# Substitutions in a minibinder against a bacterial ABM domain-containing protein

The target is an ABM domain-containing protein from bacteria.

Target sequence: MSQPYLQVIAHYHAQPGAQEQVGALLARLAEHTRTEPANLYYEYFQSGSDPCHFVILEKYRDMHGLDEHRQTAHFQAIGIGQIIPLLARREVESHMVTPDS

Starting minibinder sequence: SETVKELLEKLQKEFQEMMKGYQEKTDKGDEEAMEEFKEAYKTKEYQELAKKLAETFKEYQELKKKEQQ

Every structure and effect described here is a computational prediction rather than a measurement.

## Phe37 to Lys

Phe37, in the binder's second helix, rests against the target's Ile84. With lysine in its place the variant ranks lower, and the starting design stays. The variant cannot be placed on the target with confidence, so its contacts are unknown, but a charged group is probably a poor replacement for a ring on a nonpolar surface.

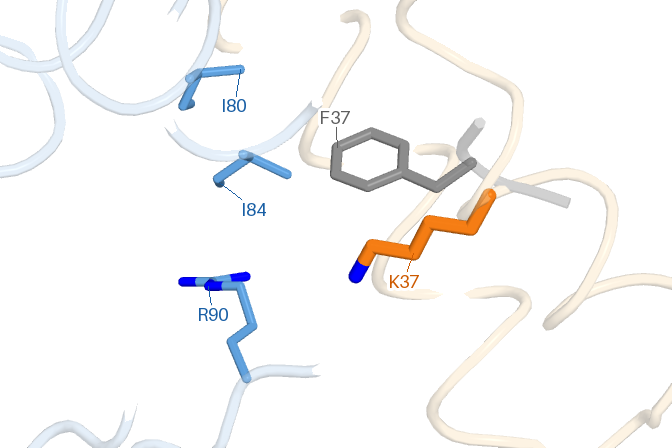
Phe37 to Lys, overlaid on the earlier pose, with the old side chain gray, the new one orange and target Ile80, Ile84 and Arg90 blue. In every panel, a dashed line is a polar contact in that particular model; the text follows the consensus of the predictions, so the two can differ.

## Gln12 to Thr

In the binder's first helix, Gln12 touches target Ala73 and hydrogen bonds to the backbone of target Gln71. Threonine is predicted to stabilize the complex greatly, making this the best design so far.

Thr12 gives up the hydrogen bond and lies against target Ala73 and Gln76. Binder Gln16 now reaches target Gln71, and binder Gln23 reaches target Phe75. The shorter side chain may let the whole helix settle more snugly.

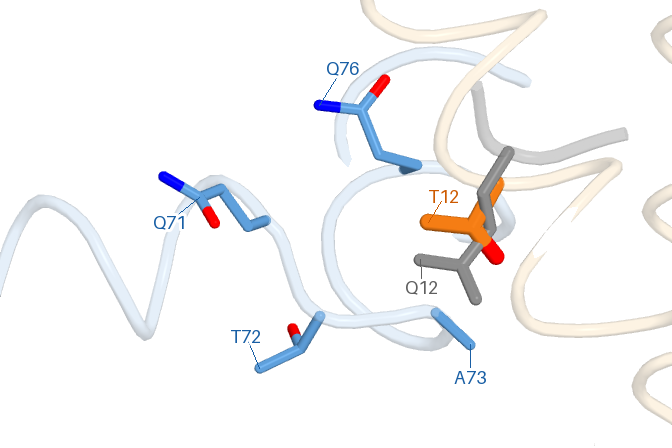
Gln12 to Thr, near target Gln71, Thr72, Ala73 and Gln76.

## Gln23 to Leu

Farther along that helix, Gln23 contacts target Phe75 and Ile80, while its backbone hydrogen bonds to target Arg90. The leucine variant ranks higher and is carried forward. Leu23 keeps those interactions and also leans on Arg90, as does binder Thr26. A hydrocarbon side chain likely suits this greasy patch better than a polar amide.

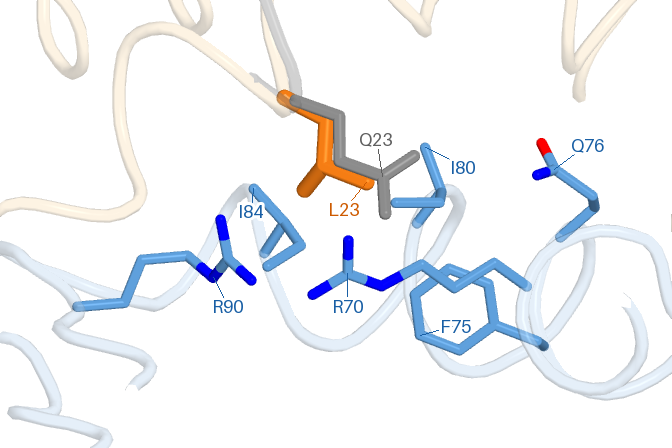
Gln23 to Leu, among target Phe75, Ile80 and Arg90.

## Lys58 to Glu

Lys58, in the binder's third helix, has no lasting contact with the target. Reversing its charge with glutamate leaves the ranking about the same, so lysine stays. Glu58 forms a salt bridge with target Arg28, but the cost of taking both charges partly out of water may cancel the benefit.

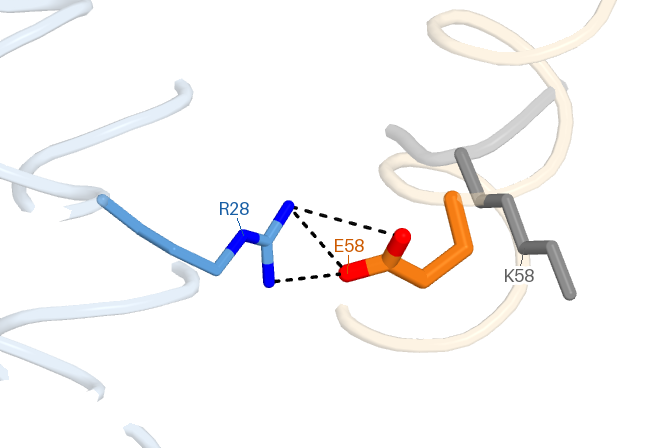
Lys58 to Glu, beside target Arg28.

## Leu53 to Ala

Leu53, also in the third helix, sits against target Gln76 and Ala77. Trimming it to alanine is predicted to destabilize the complex severely, and leucine is retained. Ala53 makes no consistent contact with the target, which suggests that this position needs enough nonpolar bulk to span the gap.

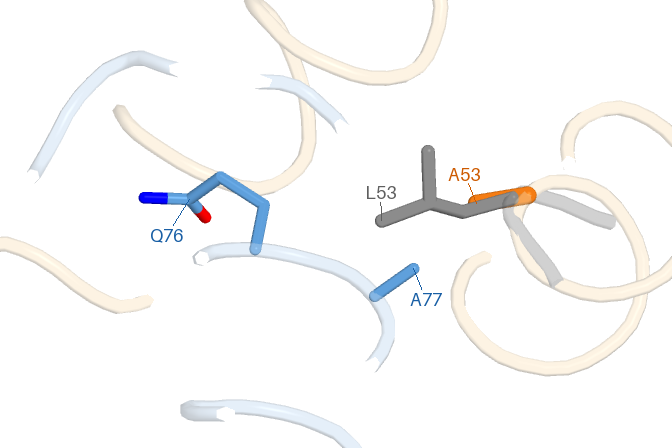
Leu53 to Ala, facing target Gln76 and Ala77.

## Gln16 to Trp and Glu35 to Lys

This variant pairs tryptophan at binder position 16 with lysine at position 35. Gln16, in the first helix, touches target Gln71 and Gln76, while Glu35, in the second, has no regular partner on the target. The result is expected to be a stronger binder, and both substitutions are kept.

Trp16 preserves the old contacts, including a hydrogen bond from its backbone to Gln76, and extends to target Arg70 and Ile80. Lys35 stays out of the interface. The broad indole ring is the likelier contributor, but neither substitution is tested alone.

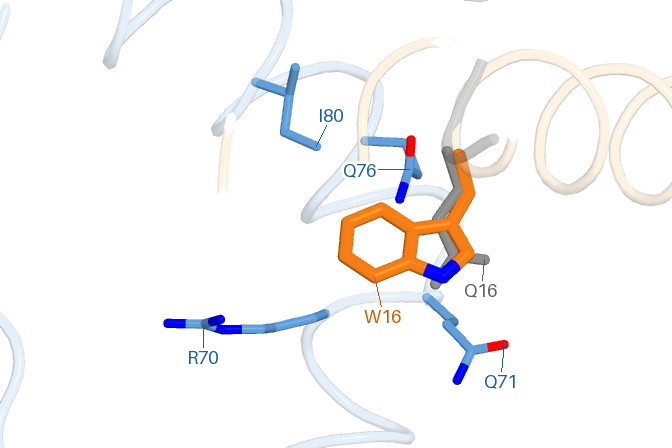
Gln16 to Trp, with target Arg70, Gln71, Gln76 and Ile80.

## Lys38 to Leu

From the binder's second helix, Lys38 hydrogen bonds to the backbone of target Leu87. The leucine variant ranks about level with the best design so far and is set aside. Leu38 rests on target Pro85 instead, apparently exchanging a polar interaction for a nonpolar one of similar worth.

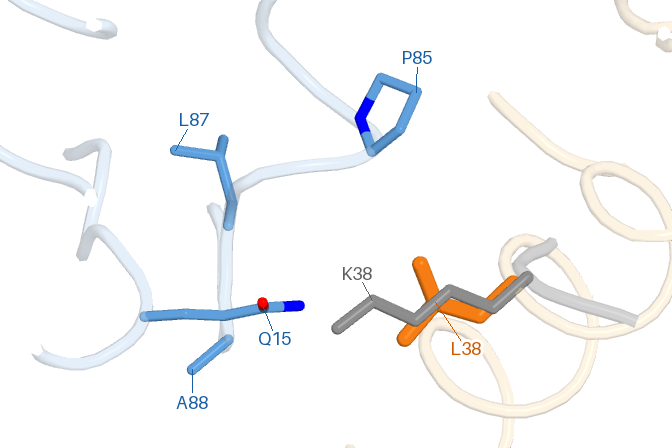
Lys38 to Leu, near target Pro85, Leu87 and Ala88.

## Phe15 to Trp

Phe15, in the binder's first helix, lies against target Gln76 and Ile80. With tryptophan there, the variant is expected to be a weaker binder, so phenylalanine remains. Trp15 keeps both neighbors and adds a hydrogen bond to the Gln76 backbone, so its contacts do not explain the drop. The larger ring may simply fit less comfortably.

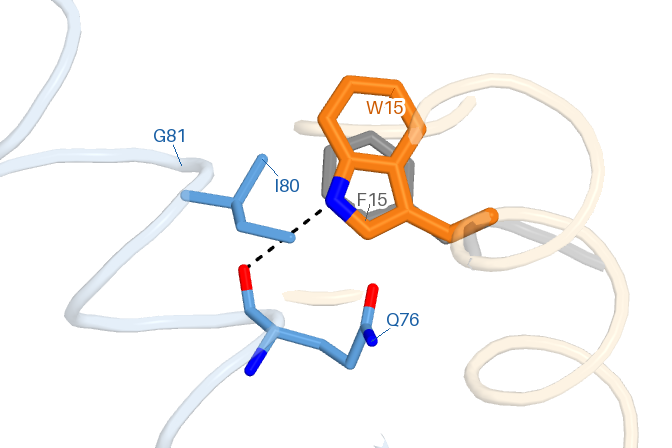
Phe15 to Trp, beside target Gln76, Ile80 and Gly81.

## Lys28 to Trp

At the end of the binder's first helix, Lys28 only grazes target Arg90, Glu91 and Val92. Tryptophan makes little difference to predicted stability and is not adopted. Trp28 merely brushes Arg90 and Glu91, so its extra surface probably goes unused.

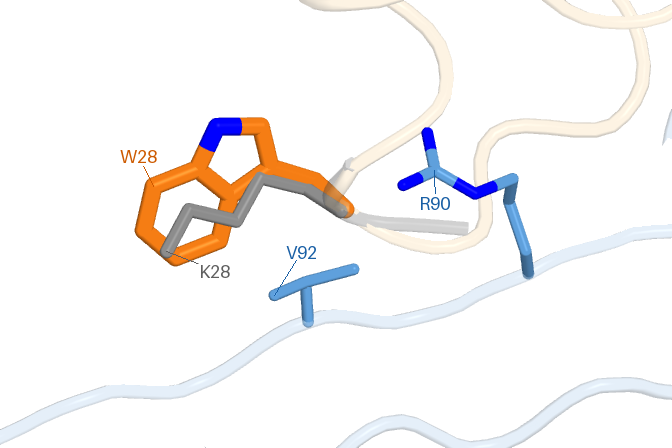
Lys28 to Trp, near target Arg90 and Val92.

## Leu8 to Arg

Early in the binder's first helix, Leu8 covers target Ala73. The arginine variant ranks far lower and is dropped. Arg8 hardly meets Ala73, and binder Thr12 loses its contacts with target Ala73 and Gln76. A long, charged side chain seems ill suited to this small nonpolar spot and may unsettle the next helical turn.

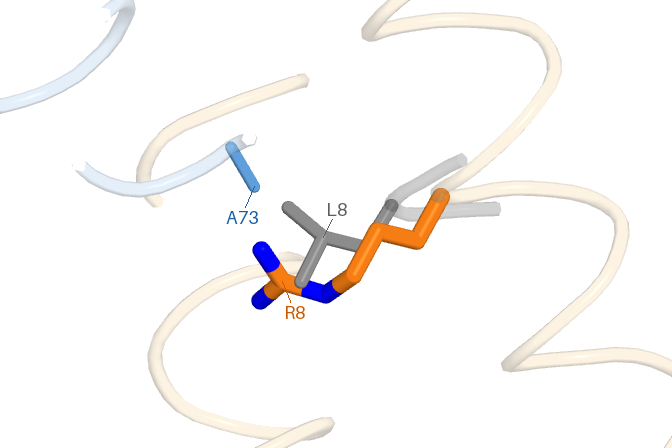
Leu8 to Arg, opposite target Ala73.

## Gln61 to Glu

Gln61, in the binder's third helix, touches target His32. Glutamate leaves the ranking essentially unchanged, and glutamine stays. Glu61 keeps the contact, hydrogen bonds to His32 and forms a salt bridge with target Arg28. As at binder position 58, water may compete too well for such polar pairings to pay off.

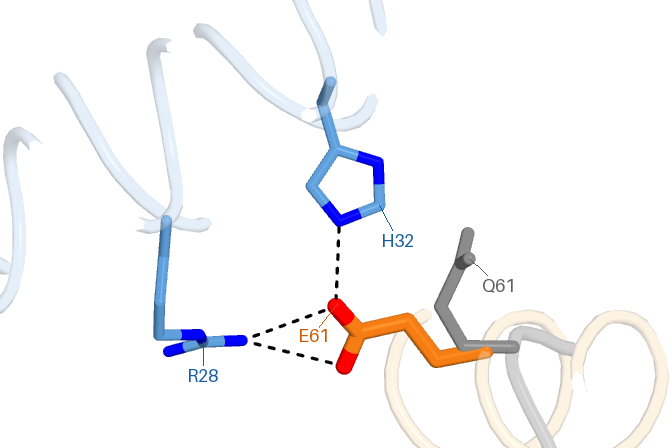
Gln61 to Glu, with target Arg28 and His32.

## Leu23 to Phe

Back in the binder's first helix, Leu23 sits against target Phe75, Ile80 and Arg90. A phenylalanine variant is expected to bind about as well, so leucine is kept. Phe23 also reaches target Arg70 and Ile84, while binder Asp27 loses its packing against target Val92. Nonpolar character appears to matter more here than added size.

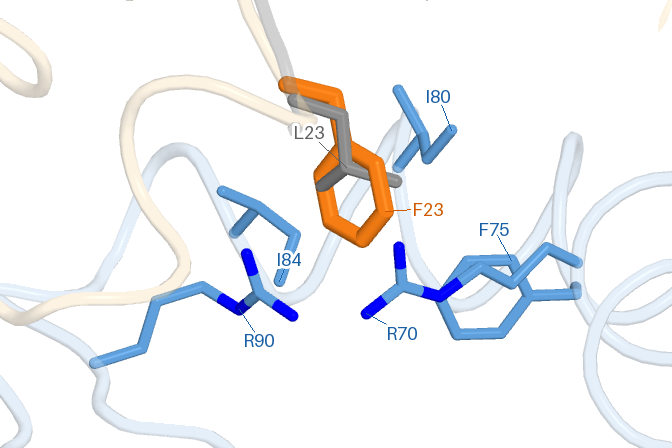
Leu23 to Phe, among target Arg70, Phe75, Ile80, Ile84 and Arg90.

## Phe57 to Ile

Phe57, in the binder's third helix, nestles among target His32, Ala73, His74, Ala77 and Ile78. Isoleucine is predicted to destabilize the complex sharply and is not kept.

Ile57 only skims Ala77, and binder Leu8 and Thr12 both lose contact with Ala73. Although hydrophobic, isoleucine probably lacks the reach and flat shape to fill this site, and the effect seems to spread to the first helix.

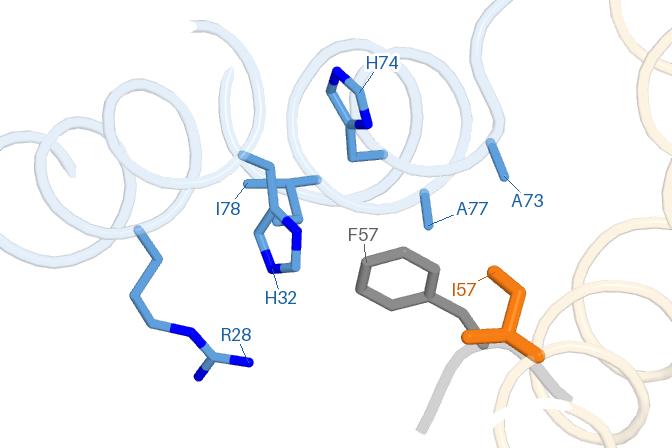
Phe57 to Ile, with target His32, Ala73, His74, Ala77 and Ile78.

## Thr26 to Leu

Late in the binder's first helix, Thr26 both touches and hydrogen bonds to target Arg90. The leucine variant ranks about the same, and threonine remains. Leu26 makes only glancing contact with target Ile84, Arg90 and Glu91, and binder Leu23 loses its backbone hydrogen bond to Arg90. Gains elsewhere, such as binder Phe15 meeting target Gly81, may compensate.

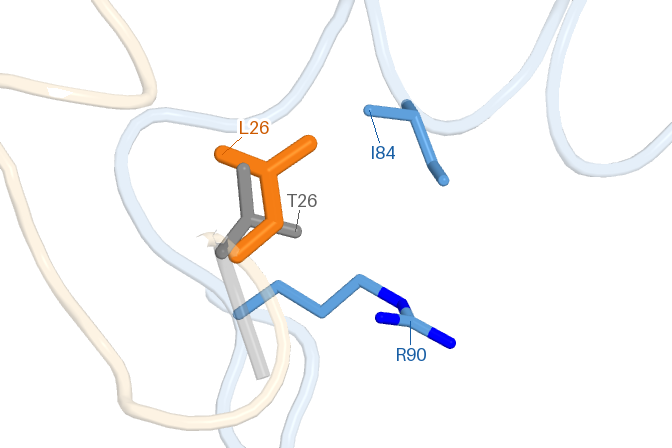
Thr26 to Leu, near target Ile84 and Arg90.

## Met19 to Ser

Met19, in the binder's first helix, rests on target Ile80. Serine is predicted to stabilize the complex, and this variant becomes the best design so far.

Ser19 still touches Ile80, while binder Leu23 gains contact with target Arg70 and binder Glu31 forms a salt bridge with target Arg89. The local contact does not explain the gain, though a smaller residue may give its neighbors room to settle.

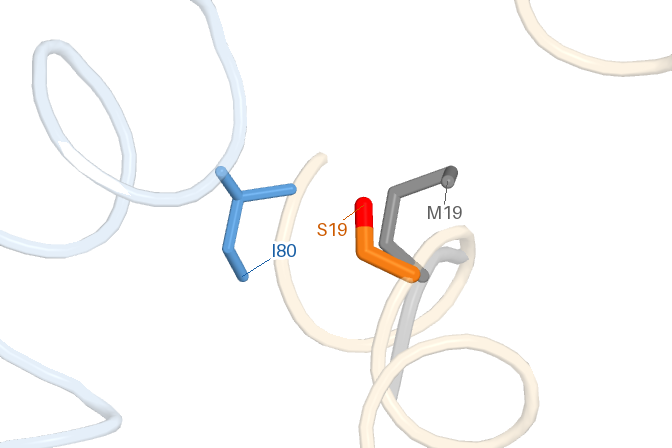
Met19 to Ser, beside target Ile80.

## Phe37 to Ser

In the best design so far, Phe37 of the second helix spans target Ile80, Ile84 and Pro85. The serine variant is expected to be a weaker binder, so the ring stays. Ser37 has no sustained target contact, binder Met34 loses target Ile84, and binder Glu31 loses its salt bridge. Together with the lysine result, this suggests a need for a large nonpolar residue.

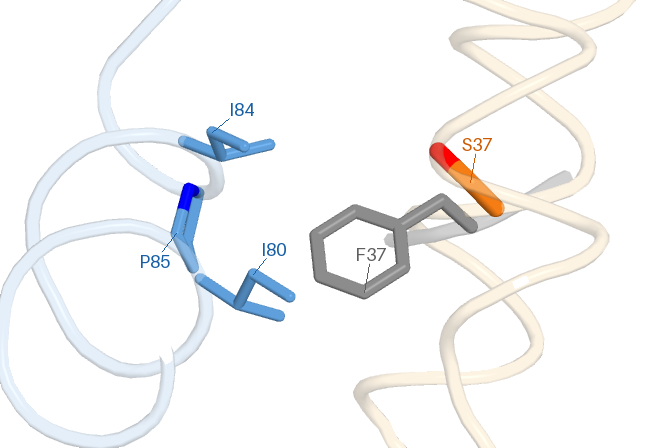
Phe37 to Ser, facing target Ile80, Ile84 and Pro85.

## Thr26 to Leu alongside Ser19

Binder Thr26, still hydrogen bonded to target Arg90, is changed to leucine in the design that now carries Ser19. The ranking again holds steady, and threonine is retained. Leu26 scarcely reaches the target and the hydrogen bond is gone, which suggests that this bond contributes little overall.

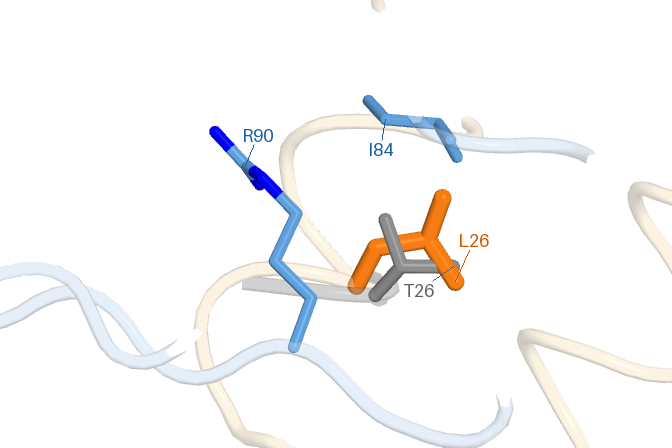
Thr26 to Leu in the Ser19 design, near target Ile84 and Arg90.

## Ala54 to Lys

Ala54, in the binder's third helix, makes no persistent contact with the target. The lysine variant ranks on a par with the best design so far and is not carried forward. Lys54 reaches target Gln82, but a lone contact from such a flexible side chain probably adds little.

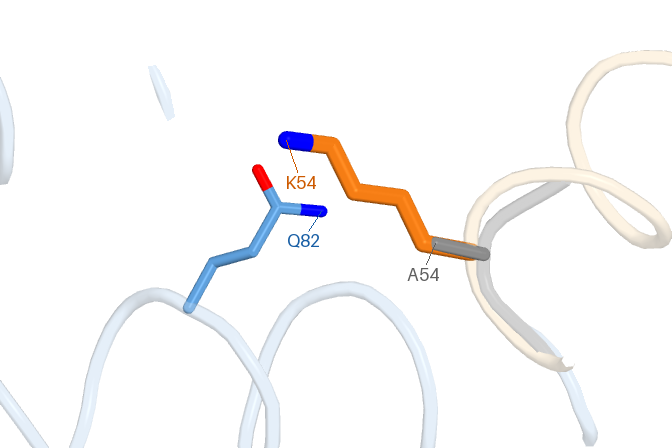
Ala54 to Lys, beside target Gln82.

## The final design

The best design overall carries Gln12 to Thr, Gln16 to Trp, Met19 to Ser, Gln23 to Leu and Glu35 to Lys. It ranks far higher than the start, and its interface is predicted with confidence.

Final sequence: SETVKELLEKLTKEFWEMSKGYLEKTDKGDEEAMKEFKEAYKTKEYQELAKKLAETFKEYQELKKKEQQ

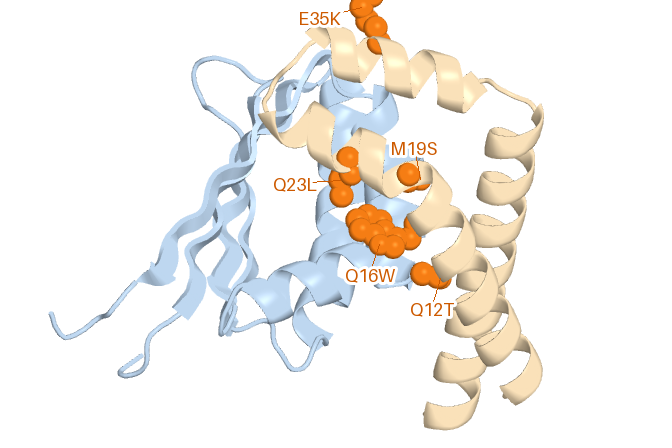
The final complex, with the target pale blue, the binder pale orange and the side chains that differ from the start as orange spheres.

## What this target wants from a binder

The predictions favor close, mostly nonpolar packing along the target's helical stretch from Ala73 to Pro85. Binder Leu8 on target Ala73, binder Leu53 on target Gln76 and Ala77, and the ring of binder Phe57 near target His32 and Ile78 appear to carry the interface, since replacing each costs the most. Binder Phe37 supplies another favored ring over target Ile84.

Along the binder's first helix, the preferred size varies by position: compact threonine at 12, phenylalanine over tryptophan at 15, serine over methionine at 19, and nonpolar leucine or phenylalanine at 23. Tryptophan is favored at 16, at least together with Lys35.

Binder Asp27 and Glu31 form modelled salt bridges with target arginines, and the backbones of binder Asp27 and Gly29 pair with the target's strand at Val92 and Arg90, though no variant tests these positions.

The predictions argue against positive charge at binder positions 8 and 37, and against smaller side chains at 37, 53 and 57. They show no clear reward for salt bridges to target Arg28 or for extra bulk at binder positions 26, 28 and 54.